A minibinder for an Acinetobacter DUF2237 domain-containing protein

The starting design is a 64-residue helical minibinder set against a DUF2237 domain-containing protein from Acinetobacter. All structures, and all verdicts on whether binding rises, falls or holds, are computed rather than measured.

Target: MSIHPDPNINRLNVLGEPLSSCCFDPITGYFRNGFCHTATTDLGQHTVCAQMTSEFLNYSQKVGNDLITPFPEAGFPGLKPGDFWCICVTRWVDAYQDGYAPPIKIQACHQAALSYVPLDVLMDYAV

Starting design: QDLDKIFDKSKDKDFKKSKPVFKKIAKSKSIEDMEKLYLKEFSKYGPSDYTHLMLMYLIILKKK

Backbone model:
């Protein structure tokens, strides 16, 4: 796993602006640098900065992406409602289709998310 | 040994199924080989945050 974002992938958000940070506590991002940066090695495309809700967390655990259970060996404390986290864009889209999409920090969502979901849809969930 | 404990604690059935793959990854000679094997094997299982966390944990152990 590269510890640096891929230089061949831009650092713009879905608005075409410089990507804003998502969260530093808990520290998030594929590279654990607080930003929803991505790379070709990022199989999940962790490009959506989502604010956790109880509904989304329970939904996500149910469908096979457990964000609640701590993984202290890897420095992951488990997420709680209100925490921000860079989640897989396809997981966000699945949640949206199933009625469980959490709010997002639009300025912190990487532009690559637009290959999976229209901007208008994301804007409806902006906080 | 540590891997068995981590997988036994998880409630995520898809993550638990990945135990043999991560045991193989843990035996890799280099971090580069670990990453290559991770990309190869997890194209079959789909992405999850727990498989990414598990890879990061193994990389930390390898550096030690």
């Amino acid at each position: 796993m590269s510890i640096h974002p891929d230089p061949n992938i831009n650092r713009l958000n879905v608005l075409g602006e410089p990507l804003s940070s998502c969260c530093f506590d808990p520290i998030t991002g594929y590279f654990r640098n607080g930003f929803c940066h991505t790379a070709t090695t990022d199989l999940g495309q962790h490009t959506v900065c989502a604010q956790m809700t109880s509904e989304f967390l329970n939904y996500s655990q149910k469908v096979g992406n457990d964000l609640i259970t701590p993984f202290p060996e890897a420095g992951f404390p488990g997420l709680k409602p209100g925490d921000f986290w860079c989640i897989c864009v396809t997981r966000w889209v699945d949640a949206y289709q199933d009625g469980y999409a959490p709010p997002i920090k639009i300025q912190a969502c990487h532009q690559a998310a637009l290959s999976y979901v229209p901007l208008d849809v994301l804007m409806d969930y902006a906080v | 040994q540590d891997l068995d404990k981590i997988f036994d604690k998880s409630k995520d059935k898809d993550f638990k199924k990945s135990k043999p793959v991560f045991k193989k990854i843990a035996k890799s000679k280099s971090i580069e080989d670990m990453e290559k094997l991770y990309l190869k094997e997890f194209s079959k299982y789909g992405p999850s945050d727990y498989t990414h966390l598990m890879l990061m944990y193994l990389i930390i152990l390898k550096k030690k």

The binder's helix 4 lies across target loops, with D49 at target N65 and L67, H52 at target Y30, and Y50, L53, M54 and Y57 along target D66 to F76. Helix 1 meets target F71 and E73, while helix 3 meets target M1, T41 and L43. Every edit changes the running best, initially this design.

Problem: Is G46K with Y50H predicted to weaken or strengthen the binder's grip?

Solution: It greatly strengthens the predicted grip, and both edits are kept. Loop residue G46 makes no steady contact, whereas K46 forms a salt bridge with target D94 and rests against target R91 despite their like charges. H50 stays on target D66 and hydrogen-bonds to its backbone, giving up the tyrosine's contacts with target T69, P70 and F71. The salt bridge plausibly helps, but neither edit is tested alone.

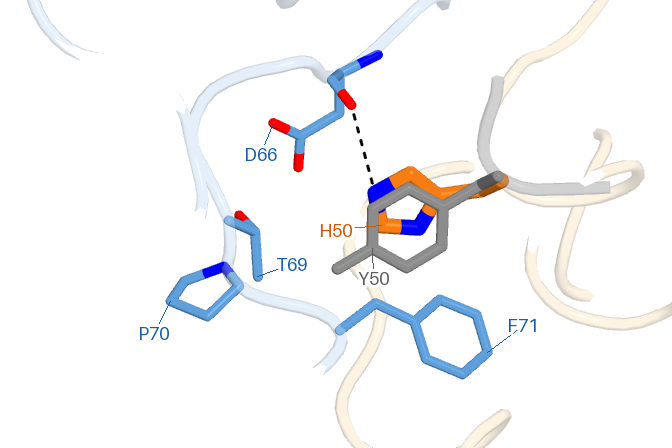
Y50H beside target D66, T69, P70 and F71, with the old side chain gray, the new one orange and target residues blue. Only one of the repeated predictions is pictured each time, with dashes for its possible hydrogen bonds; the text follows the consensus of the predictions, so the two can differ.

Problem: Is the Y38R and P47L variant expected to keep, gain or lose binding?

Solution: It is likely to lose a great deal. In the running best, Y38 of helix 3 lies on target L43, while loop residue P47 touches target G44 and C88 and hydrogen-bonds through its backbone to target R91. The variant cannot be placed reliably, so its contacts are unknown.

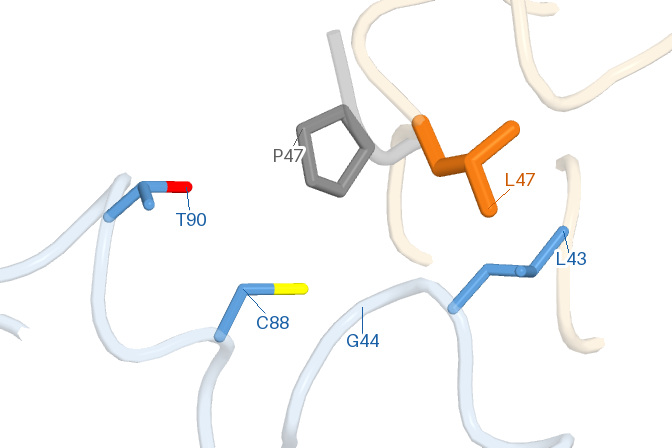
P47L with target L43, G44, C88 and T90.

Problem: In which direction does S48G push predicted binding?

Solution: Sharply downward. Serine and glycine both only graze target N65 and R91, so the contacts do not explain it. Glycine may make the loop before helix 4 too flexible.

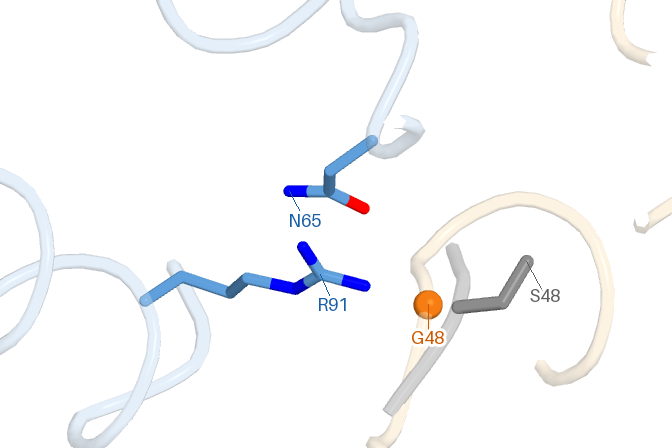
S48G with target N65 and R91.

Problem: Is the D14F variant predicted to bind less well than the running best?

Solution: No, it is predicted to bind better, and the edit is carried forward. Neither side chain at this helix 2 position contacts the target steadily, so any benefit is presumably indirect.

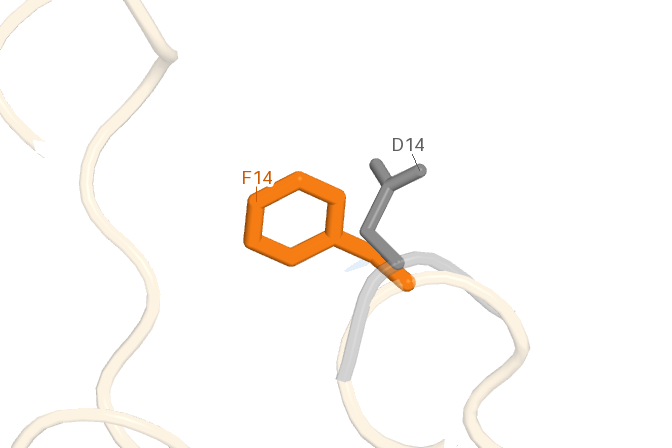
D14F, with no target residue close enough to draw.

Problem: Does I6V with K46R loosen or tighten the modelled grip?

Solution: It loosens it. V6 in helix 1 still meets target F71 and E73. R46 keeps the salt bridge to target D94 and also reaches target C88 and T90, but neighboring P47 loses its hold on target G44, C88 and R91. The arginine may gain contacts at the proline's expense, though the smaller valine could also matter.

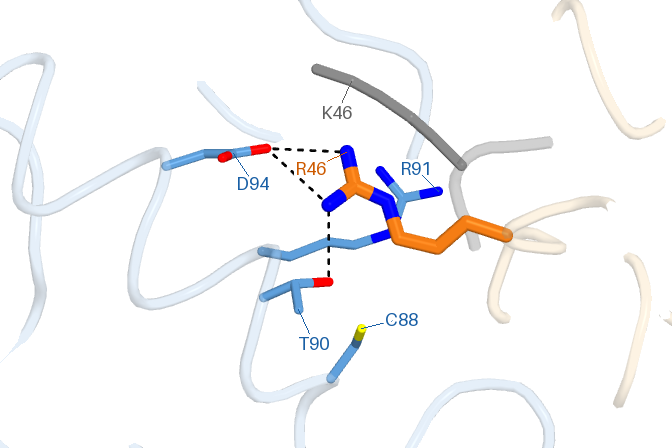
K46R with target C88, T90, R91 and D94.

Problem: What is expected to become of binding with H50N and L53V?

Solution: Some is likely to be lost. N50 preserves the hydrogen bond to the backbone of target D66 but no longer packs against that residue. V53 touches target F71 and F76 without reaching target A74 as leucine does. Both smaller side chains appear to fill the interface less well.

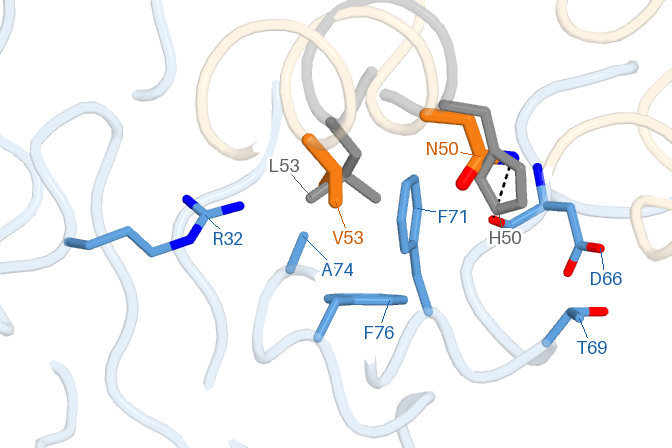
H50N and L53V with target D66, F71, A74 and F76.

Problem: Which way does D12A move predicted binding?

Solution: Far downward. Loop residue D12 only brushes target G64 and D66, and alanine has no steady contact. So small a loss hardly explains the outcome; the aspartate may help shape the binder's loop.

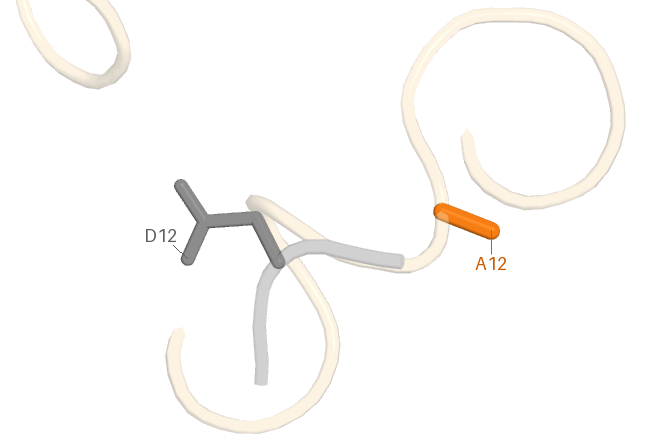
D12A, with the old binder laid onto the new pose and no target residue close enough to draw.

Problem: Does the L53I and I60F variant bind less well than the running best in the model?

Solution: Yes, much less well. The binder sits differently, and I53 has none of leucine's contacts with target F71, A74 and F76. Farther along helix 4, F60 loses isoleucine's light touch on target E73 and A74. Isoleucine branches closer to the backbone than leucine and may fit position 53 poorly.

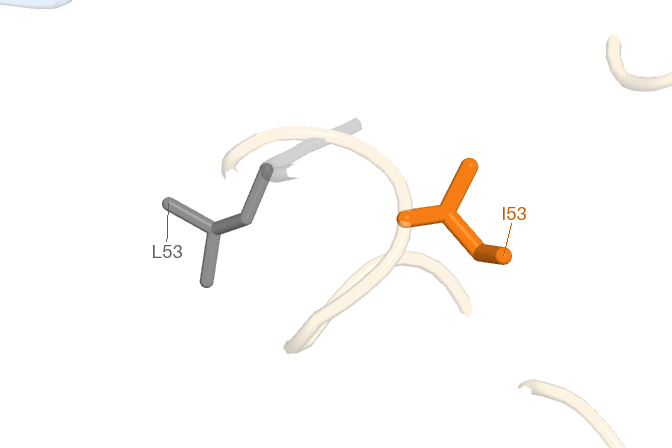
L53I, with the old binder laid onto the new pose and no target residue close enough to draw.

Problem: Should H52M with L53I weaken or strengthen the computed grip?

Solution: It should weaken it greatly. The pose changes again: M52 lies against target F71, where histidine meets target Y30, and I53 has no steady partner. The repetition casts suspicion on L53I without isolating it.

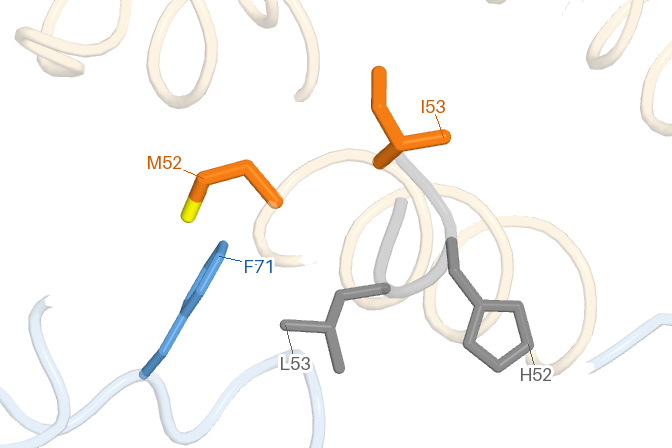
H52M and L53I with target F71, the old binder laid onto the new pose.

Problem: Is P47L alone expected to keep, gain or lose binding?

Solution: A large loss is expected. Leucine retains the backbone hydrogen bond to target R91 but leaves target G44 and C88, and nearby H50 comes away from target D66. Proline's rigid ring probably both fits this spot and sets the path into helix 4.

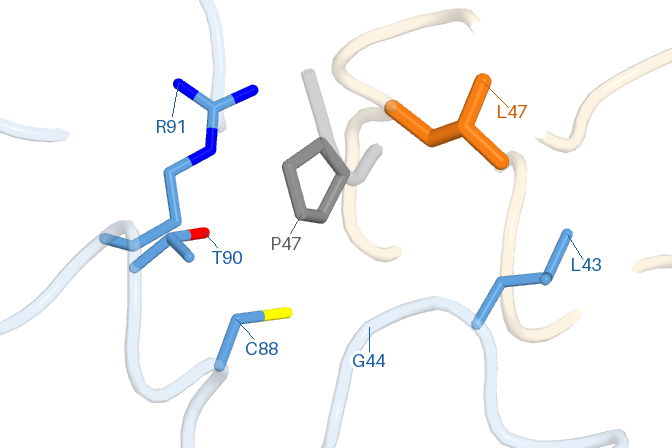
P47L with target G44, C88 and R91.

Problem: In which direction do D49L and Y57S push predicted binding?

Solution: Downward. L49 gives up aspartate's side-chain hydrogen bonds to target H46 and N65, while staying on target L67 and reaching target F76. S57 touches target E73 and A74 but lacks tyrosine's broad ring. Either the lost bonds or the lost ring could be responsible.

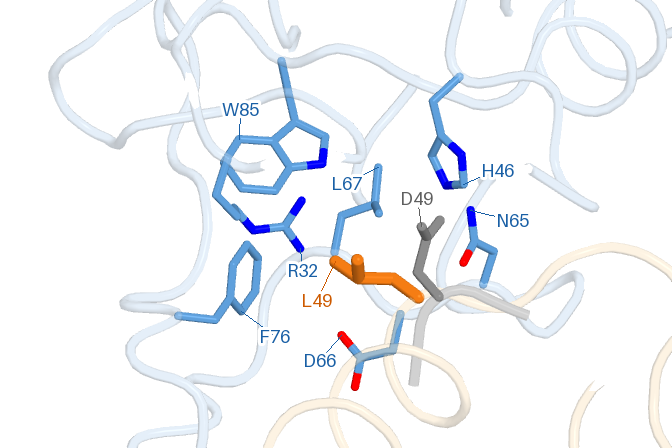
D49L with target H46, N65, L67 and F76.

Problem: Is the I31V and F42L variant predicted to bind less well than the running best?

Solution: Yes, far less well. V31 loses a faint contact with target M1, and L42 skims target L43 as phenylalanine does. These marginal contacts explain little; shrinking both helix 3 residues may disturb the binder's own packing.

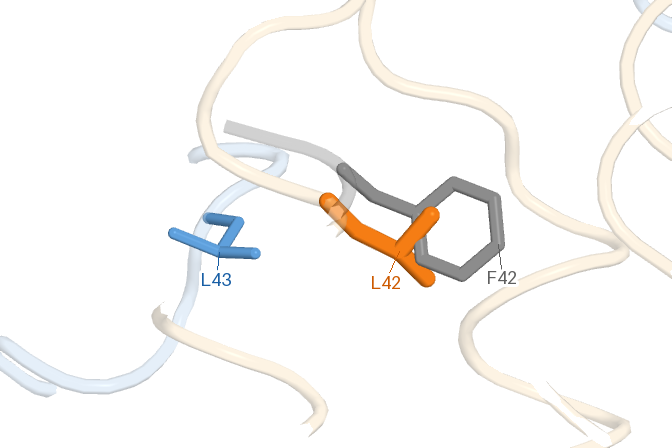
F42L with target L43.

Problem: Does F42W with I60F weaken or strengthen the predicted grip?

Solution: It weakens it greatly. The larger W42 still only skims target L43, F60 loses the slight contact with target E73 and A74, and binder H50 stops packing against target D66. The extra bulk gains no direct contact, though the size of the drop is unexplained.

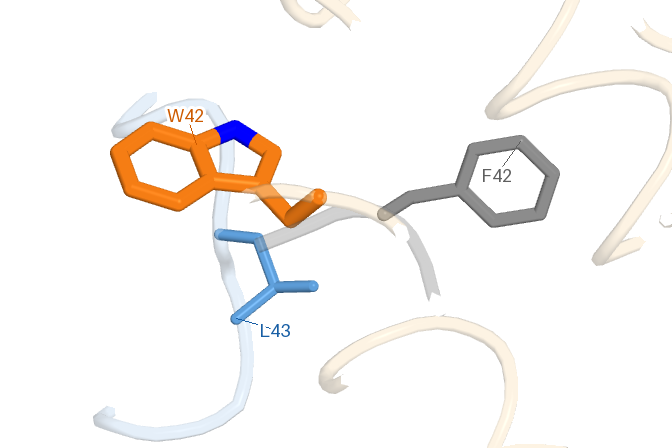
F42W with target L43.

Problem: Is the L39N and D49F variant likely to keep, gain or lose binding?

Solution: It is predicted to gain, and both edits join the running best. N39 in helix 3 trades packing on target T41 and L43 for a hydrogen bond to that threonine's backbone. F49 gives up aspartate's side-chain hydrogen bonds, keeps its backbone bond to target N65, and nestles against target L67, F76 and W85. An aromatic ring seems to suit this nonpolar cluster, but the credit cannot be divided.

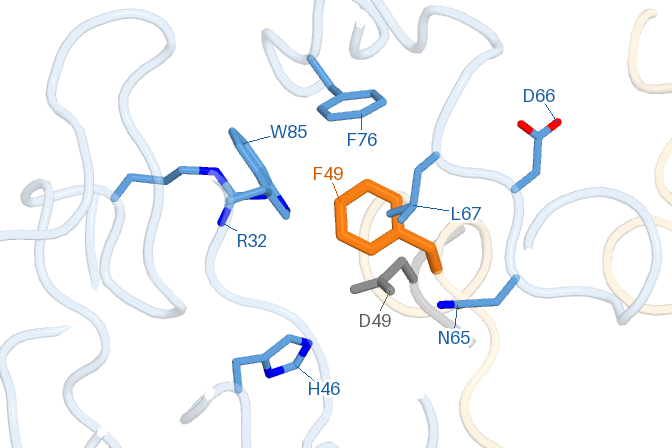
D49F with target H46, N65, L67, F76 and W85.

Problem: Which way do E35Q and P47D move modelled binding?

Solution: Steeply downward. Q35 in helix 3 preserves glutamate's contacts with target Y30 and T41. D47 keeps the backbone bond to target R91 but loses proline's packing against it and target C88. Given the result for P47L, losing proline is the likelier cause.

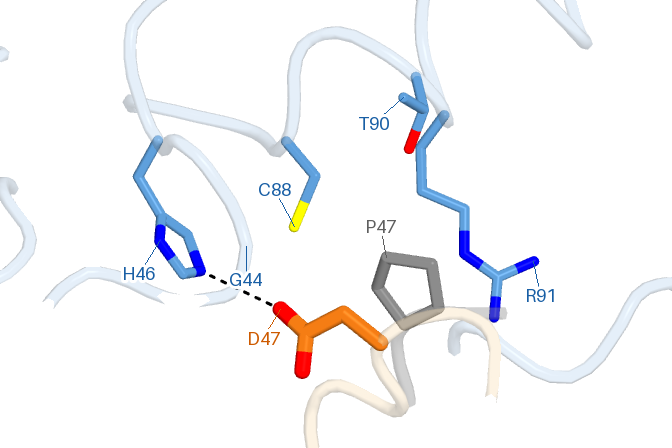
P47D with target G44, C88 and R91.

Problem: Is the E35D and F49W variant computed to bind less well than the running best?

Solution: Yes, less well. The shorter D35 leaves target Y30 and T41 for target M1 and S2. W49 retains phenylalanine's partners and adds target H46, which binder H52 stops touching. Tryptophan may crowd its neighbor, or aspartate may lack the needed reach.

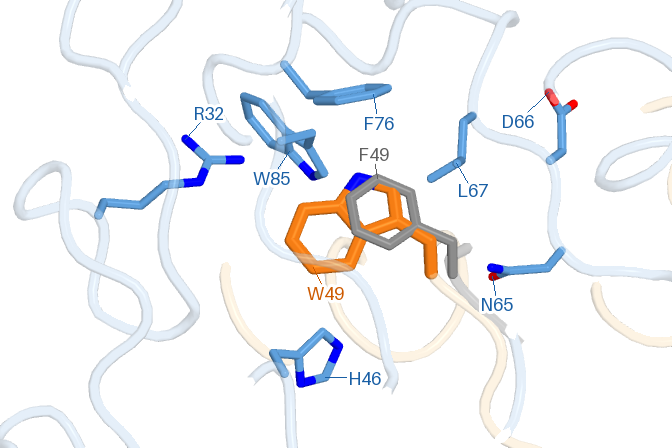
F49W with target H46, L67, F76 and W85.

Problem: Does E35D with F42Y loosen or tighten the predicted grip?

Solution: It loosens it greatly. In the running best, E35 hydrogen-bonds to target Y30 and F42 lies just within reach of target L43. No dependable pose emerges for the variant, so new contacts cannot explain the result.

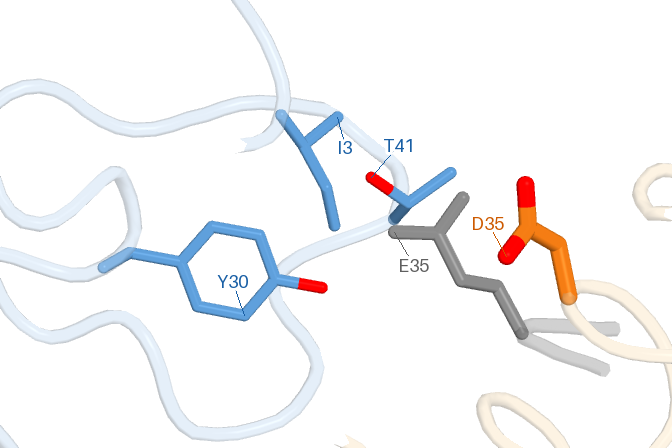
E35D with target I3, Y30 and T41, the variant laid onto the earlier design's pose.

Problem: What is expected to happen to binding with F15Y and M56F?

Solution: Much is likely to be lost. F15 in helix 2 rests on target F71, which the more polar tyrosine only grazes. M56 in helix 4 lightly touches target Y30 and A74, whereas F56 meets target R32. Binder L53 also loses target A74, suggesting a poorer fit around that loop.

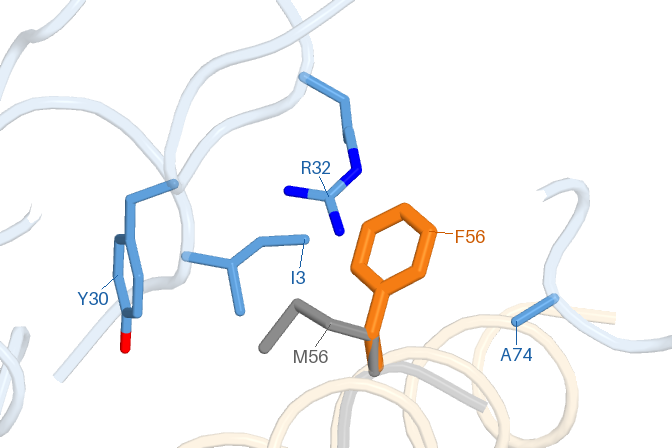
M56F with target I3, Y30, R32 and A74.

Problem: In which direction do H52Q and M54V push predicted binding?

Solution: Far downward. Histidine lies against target Y30 and H46, both of which glutamine only brushes. V54 still meets target F71, but binder F15 no longer does. Losing the histidine ring is a plausible cause, as is the shorter side chain at 54.

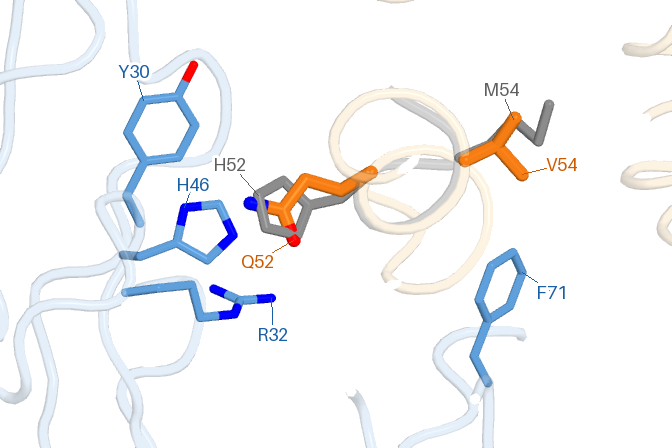
H52Q and M54V with target Y30, H46 and F71.

The best design overall carries D14F, L39N, G46K, D49F and Y50H. It has a confidently modelled interface and is predicted to bind far better than the start.

Final design: QDLDKIFDKSKDKFFKKSKPVFKKIAKSKSIEDMEKLYNKEFSKYKPSFHTHLMLMYLIILKKK

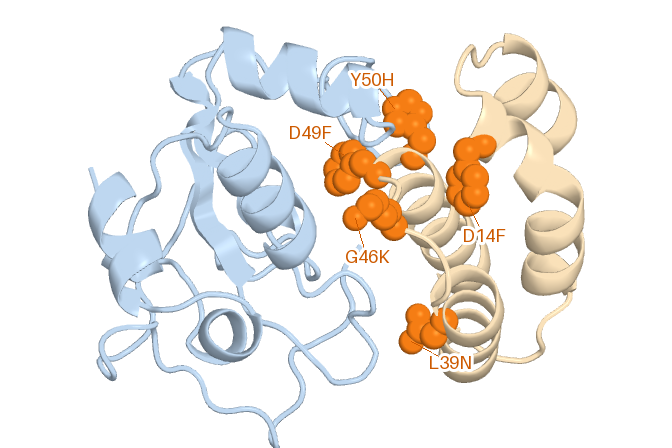
The final complex, with the target pale blue, the binder pale orange and side chains that differ from the start as orange spheres.

The predictions favor a binder that covers this target's nonpolar loop residues with closely fitted side chains. Binder F49 suits target L67, F76 and W85, while L53 spans target F71, A74 and F76, supported around target F71 by I6, F15, H50 and M54. Binder H52 offers a ring to target Y30 and H46. At the edges, the favored design has K46 pairing with target D94, P47 against target C88 and R91, and the polar E35 and N39 hydrogen-bonding to target Y30 and T41, respectively.

The predictions most clearly disfavor the edits tested alone, P47L, S48G and D12A, all in binder loops. Paired edits also caution against valine or isoleucine at 53, aspartate at 35, phenylalanine at 60 and replacing F42. Positions with little target contact deserve care too, since D12A greatly lowers predicted binding while D14F raises it.